# Side-chain changes in a minibinder against an Actinomyces toxin-2 domain protein

The target is a restriction endonuclease fold toxin-2 domain-containing protein from Actinomyces, possibly a single domain of it.

Target sequence: QIAKPKTAAYDYQRRVLGTDIERKLVADDGKTSIFADSVTPDGTAYTAWDAKHSGGGSKAMHEGNATSFVQDRGMAKFDENMRKYAAVIQSPGNPVSKLVIVTNTPEAQAYLTQRLQNILGADIPFEVQLTP

Starting binder sequence: SEDEEDEAAVDEELSGLSVPEQIAVLQRRLARLTREFQQINKAMHVAKARLQADPSPANQRELARLEKLDIKTAAKQHRTVVRIRAAREIQAQ

The two are predicted to dock like this:
Amino acid sequence: QIAKPKTAAYDYQRRVLGTDIERKLVADDGKTSIFADSVTPDGTAYTAWDAKHSGGGSKAMHEGNATSFVQDRGMAKFDENMRKYAAVIQSPGNPVSKLVIVTNTPEAQAYLTQRLQNILGADIPFEVQLTP
Amino acid sequence: SEDEEDEAAVDEELSGLSVPEQIAVLQRRLARLTREFQQINKAMHVAKARLQADPSPANQRELARLEKLDIKTAAKQHRTVVRIRAAREIQAQ
Repeated sequence: QIAKPKTAAYDYQRRVLGTDIERKLVADDGKTSIFADSVTPDGTAYTAWDAKHSGGGSKAMHEGNATSFVQDRGMAKFDENMRKYAAVIQSPGNPVSKLVIVTNTPEAQAYLTQRLQNILGADIPFEVQLTP
Repeated sequence: SEDEEDEAAVDEELSGLSVPEQIAVLQRRLARLTREFQQINKAMHVAKARLQADPSPANQRELARLEKLDIKTAAKQHRTVVRIRAAREIQAQ
């Protein structure tokens, strides 16, 4: 599946991950699926990548700066997607074993790292990388 | 205290800088702290596995040490975010 073109998020995804062809990952239950922005080899397993661009400023959701209502609703979809990645990674039938989120600001990196630690805990390998 | 010394060191580092320069320094600090936070969490995963395999007092102490570092690093990240927000509020005036 191709990511939606001509947005800042699409431009960032294309620049930092080098592809606009997303990969569908399916958990062993056959029902839970998510499209990763990229999937790359990582030893005997694979890493799933997801780019999260922040526009910055006083209303940036990925930095925790949106109003309470907007923040809660916007991050619910993010949280749901992270749980889908967890289900995939915990599936022995799927070779993806780690999630990497890439974001463009230190504030987003810190915010998303703390959020992922709360959602995924110690059981799911993940990293939040900073690429401006 | 250690927290007070750290905050004083940050204050000294910011001394004499313009608001945009202060934000840049704080953003660099936040990126470093987040990398450290992720490294600590990876080490805690290993320490938890070792404790599960061998519930010795040494393994318990190592996990406890890492949990303390996790809390301290998260607190530094939070204080740094608060400083960035305050600096941005001044910049917007």

All structures and outcomes described here are model predictions, and none has been checked by experiment.

## A to K at position 74 and H to Q at position 78

Both positions lie in the binder's third helix, where A74 only grazes the target's Q114 and H78 makes no lasting contact. The candidate scores above the starting design and becomes the incumbent, with both changes carried forward.

K74 packs against Q114, while Q78 stays clear of the target. The longer reach of lysine is a plausible source of the gain, but the pair shares the credit.

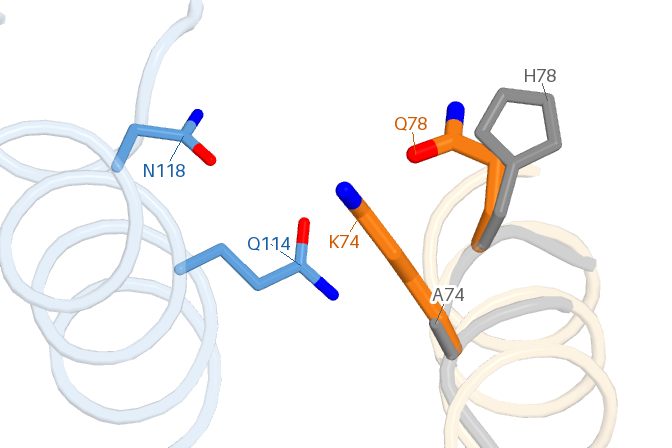
Changes A to K at position 74 and H to Q at position 78 near target Q114 and N118, with old side chains gray, new ones orange and target residues blue. Dashes in these pictures mark polar contacts in a single prediction; only those that persist from model to model count as bonds in the text.

## N to H at position 41

N41, in the binder's second helix, rests against the target's Q117. With histidine here, the candidate comes out behind in the prediction, and asparagine stays.

H41 keeps the packing and adds a hydrogen bond to Q117, so the contacts do not explain the loss. An extra hydrogen bond is no guarantee of a better design.

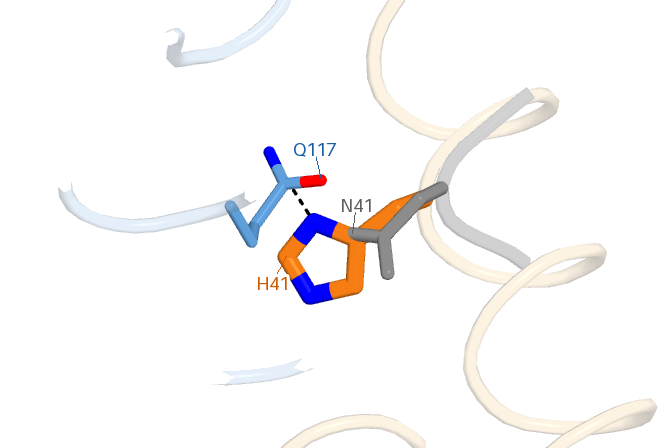
N to H at position 41, beside target Q117.

## K to R at position 74 and R to E at position 88

In the third helix, K74 packs on the target's Q114 and R88 forms a salt bridge with its E107. Changing both is predicted to be severely damaging, and the incumbent stands.

The model cannot place this binder reliably. Glutamate at 88 would set a negative charge against E107, a likely cause, though the bulkier arginine at 74 may also contribute.

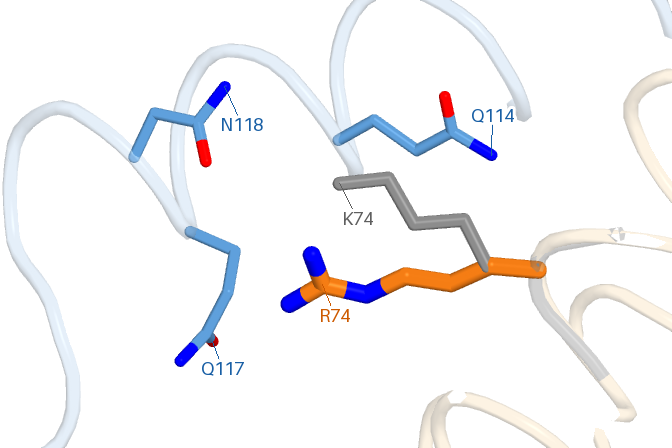
K to R at position 74, overlaid on the incumbent's pose, with target Q114, Q117 and N118.

## R to H at position 88

Here R88, the salt-bridge partner of target E107, is changed alone. The substitution is computed to be unfavorable and is dropped.

Histidine, shorter and mostly uncharged, hardly reaches E107. Elsewhere, binder H45 and K48 gain packing on target D123 and A122, respectively, and binder D70 gains a hydrogen bond to Q117. These apparently cannot make up for the lost charge pair.

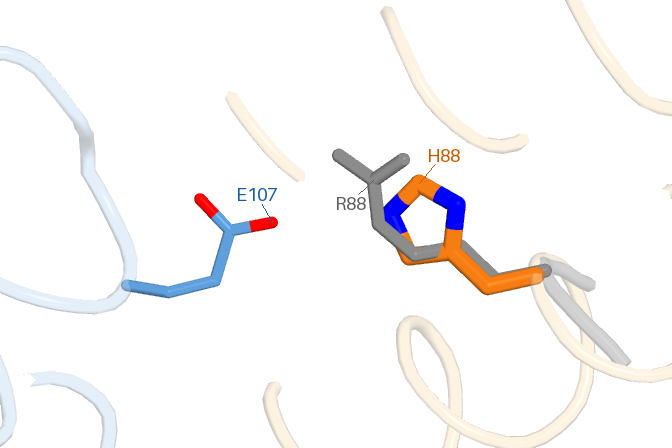
R to H at position 88, beside target E107.

## Q to K at position 77

Q77, in the third helix, hydrogen-bonds to the target's Q114. The lysine candidate scores far below the incumbent and is set aside.

No dependable binding geometry emerges. A glutamine amide can both donate and accept hydrogen bonds, whereas lysine only donates and brings a charge, which may suit this neutral partner poorly.

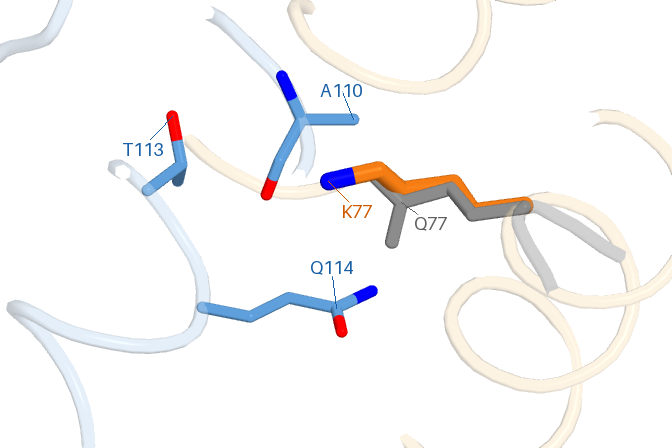
Q to K at position 77, overlaid on the incumbent's pose, with target A110, T113 and Q114.

## L to K at position 30

From the second helix, L30 packs against P106, E107 and A110 of a target helix. Lysine in its place is predicted to be highly damaging, so leucine remains.

The binder's position becomes uncertain. Although E107 offers an opposite charge, proline and alanine present a nonpolar surface, where burying an ammonium group is probably costly.

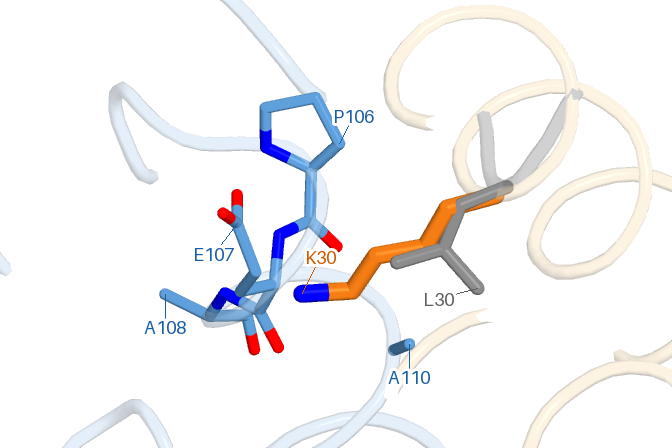
L to K at position 30, overlaid on the incumbent's pose, with target P106, E107, A108 and A110.

## L to F at position 30

The same leucine, lying on target P106, E107 and A110, now becomes phenylalanine. This candidate comes out far behind in the prediction and is discarded.

Again the model settles on no clear arrangement. Hydrophobicity alone seems insufficient: a broad, rigid ring may not fit where branched leucine does. The two replacements together suggest a site selective for both shape and chemistry.

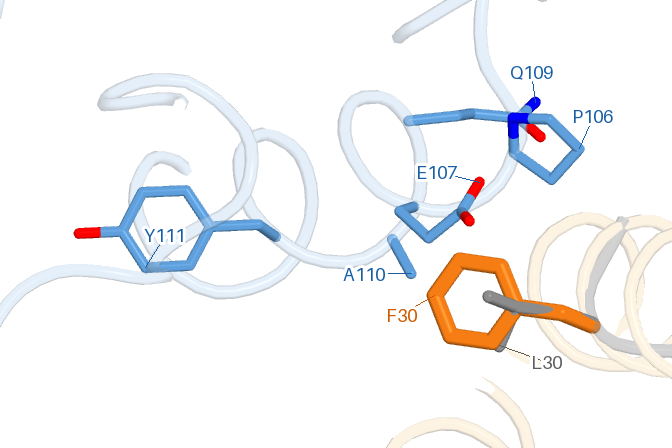
L to F at position 30, overlaid on the incumbent's pose, with target P106, E107, Q109, A110 and Y111.

## R to S at position 85

R85 extends from the third helix to a target loop, hydrogen-bonding to N65 and the backbone of G64. Serine is computed to be strongly unfavorable, and arginine is retained.

The predicted complex is too uncertain to read contacts from. Serine can form hydrogen bonds, but it is probably much too short to reach this loop.

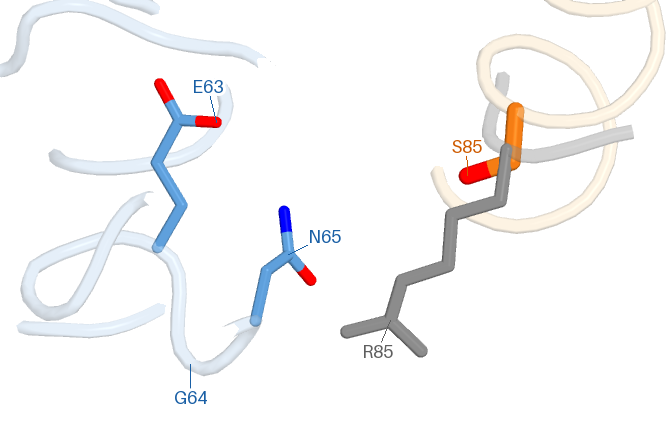
R to S at position 85, with target E63, G64 and N65.

## K to M at position 42 and R to H at position 85

K42, in the second helix, sits near the like charge of target K98, while R85 bonds to target N65 and the G64 backbone. The candidate scores below the incumbent, and neither change is kept.

M42 removes the like-charge pairing but finds no stable partner. H85 holds N65 and loses G64, and binder D70 gains a bond to Q117. A weaker hold on the loop would fit the serine result, although the methionine's share is unknown.

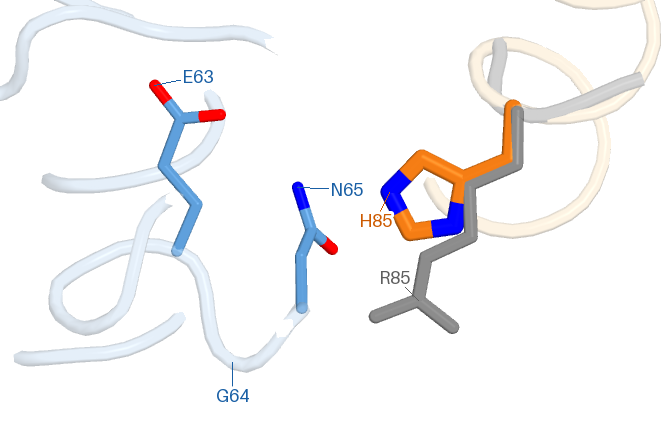
R to H at position 85, with target E63, G64 and N65.

## Q to L at position 77

Q77, which hydrogen-bonds to target Q114, is exchanged for a nonpolar residue of similar size. The change is predicted to be very damaging and is not adopted.

The model offers no trustworthy placement. Leucine cannot hydrogen-bond through its side chain, and since lysine also fares badly, the site appears to favor a neutral amide.

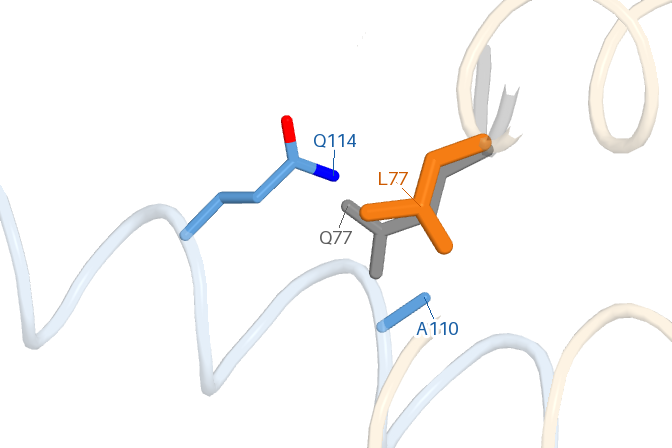
Q to L at position 77, with target A110 and Q114.

## K to A at position 74 and Q to L at position 77

Both binder residues meet the target's Q114, K74 by packing and Q77 by a hydrogen bond. The double change falls far behind in the prediction, leaving the incumbent in place.

The complex is again poorly defined. Leucine at 77 does comparable harm alone, so this says little about position 74, except that trimming it to alanine brings no rescue.

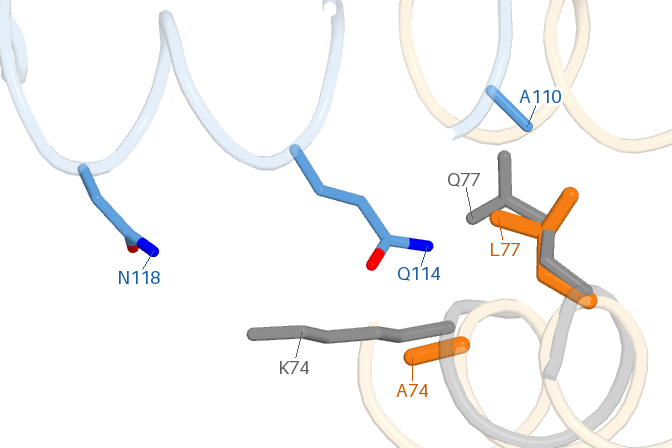
K to A at position 74 and Q to L at position 77, with target A110, Q114 and N118.

## Q to E at position 38

Q38, in the second helix, packs on target T113, E127 and V128 and hydrogen-bonds to the backbone of V128, in a strand. Glutamate is computed to be highly unfavorable, so glutamine stays.

The binder no longer docks convincingly in the model. Glutamate has nearly the same shape, but it cannot donate a hydrogen bond and would bring negative charge close to E127. Either difference could explain the result.

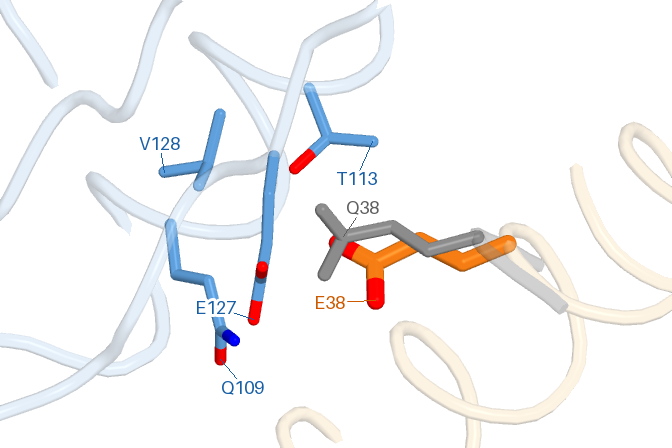
Q to E at position 38, with target Q109, T113, E127 and V128.

## F to Y at position 37

The ring of F37, in the second helix, lies across target T113, Q114 and Q117. The tyrosine candidate scores well below the incumbent, a large loss, and is not kept.

Y37 still packs on T113 and Q114 but loses Q117. That alone hardly explains so steep a drop. The added hydroxyl may crowd the interface or be buried without a partner.

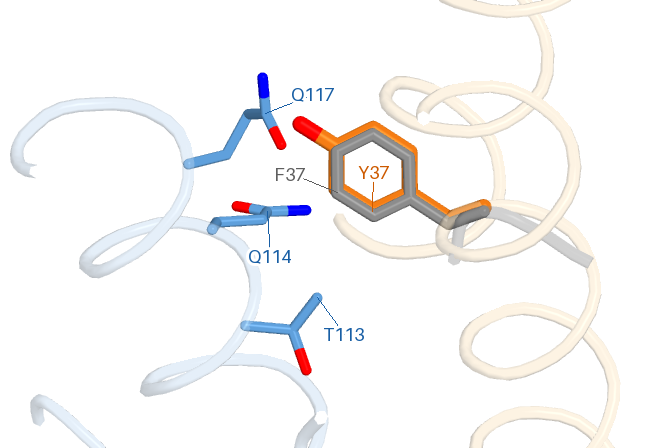
F to Y at position 37, with target T113, Q114 and Q117.

## Q to R at position 27

Q27, in the second helix, packs on target P106 and hydrogen-bonds to E107. Arginine is predicted to be advantageous, and this candidate becomes the incumbent.

R27 packs on both residues and forms a salt bridge with E107. Binder D70 also gains a bond to Q117, while I84 loses its packing on E107. The gain likely comes from replacing a neutral hydrogen bond with a charge pair, consistent with the value of R88 at the same glutamate.

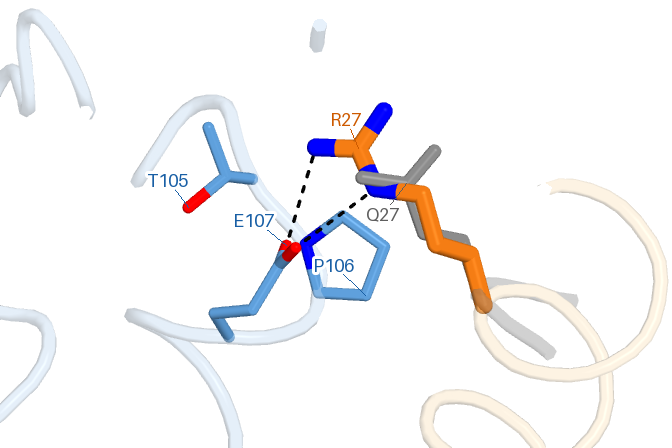
Q to R at position 27, with target T105, P106 and E107.

## T to N at position 34

T34, further along the second helix, packs against target Q109 and T113. With asparagine, the candidate comes out ahead in the prediction and takes over as the incumbent.

N34 hydrogen-bonds to Q109 and the P106 backbone, and packs on Q109 and A110 while leaving T113. Binder I84 regains E107, whereas Q38 stops packing on E127 and K74 on Q114. The amide probably helps by reaching polar groups that the shorter threonine leaves unengaged.

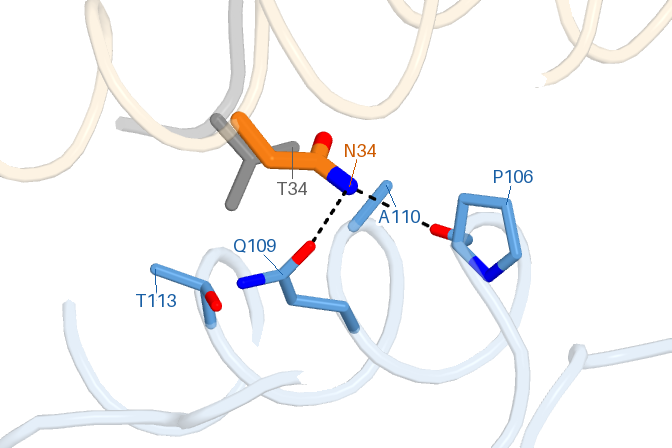
T to N at position 34, with target P106, Q109, A110 and T113.

## D to Q at position 70

In the incumbent, D70 of the third helix hydrogen-bonds to the target's Q117. Glutamine is computed to be unfavorable, and aspartate is retained.

Q70 only brushes Q117, which also loses its packing with binder F37 and its hydrogen bond with K74. K74 packs on Q114 instead. The short carboxylate may help organize the contacts around Q117 in a way that the longer amide cannot.

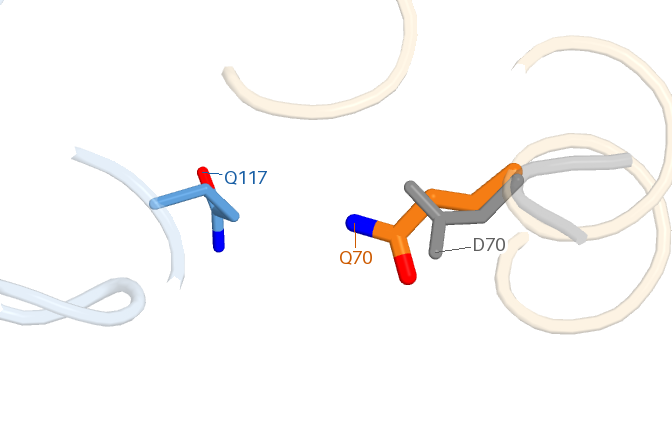
D to Q at position 70, beside target Q117.

## What the target favors in a binder

The best design overall carries Q to R at position 27, T to N at position 34, A to K at position 74 and H to Q at position 78. It scores far above the starting design, and its interface is modelled with confidence.

Final binder sequence: SEDEEDEAAVDEELSGLSVPEQIAVLRRRLARLNREFQQINKAMHVAKARLQADPSPANQRELARLEKLDIKTKAKQQRTVVRIRAAREIQAQ

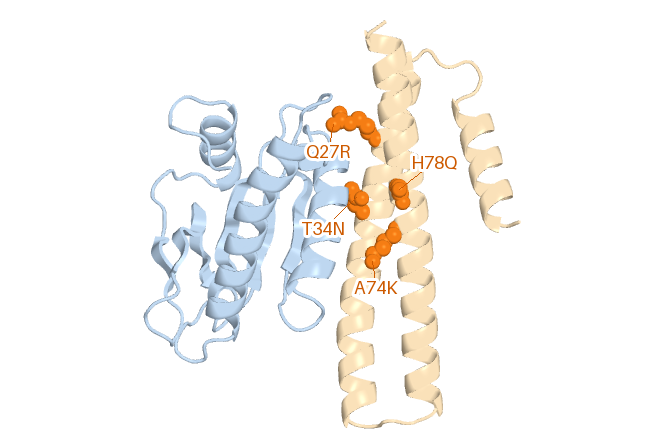
The whole final complex, with the target pale blue, the binder pale orange and side chains that differ from the start as orange spheres.

The predictions favor a binder whose second and third helices lie along the target helix running through P106 to Q117. Target E107 is best met by arginines at binder positions 27 and 88, with I84 packing alongside. The nonpolar contacts favor leucine at 30, over P106 and A110, and phenylalanine at 37, across T113, Q114 and Q117.

Neutral amides suit much of the rest: N34 for Q109 and the P106 backbone, Q38 for the V128 backbone, N41 for Q117 and Q77 for Q114. Binder D70 and K74 also hydrogen-bond to Q117, although the lysine's benefit is not separated from that of Q78. Beyond the target helix, a long arginine at 85 reaches N65 and the nearby backbone, and H45, never varied, bonds to the backbone of A122.

The predictions argue against charge or an aromatic ring at 30, a ring hydroxyl at 37, an acid at 38, histidine at 41, glutamine at 70, lysine or leucine at 77, and shorter replacements for the arginines at 85 and 88.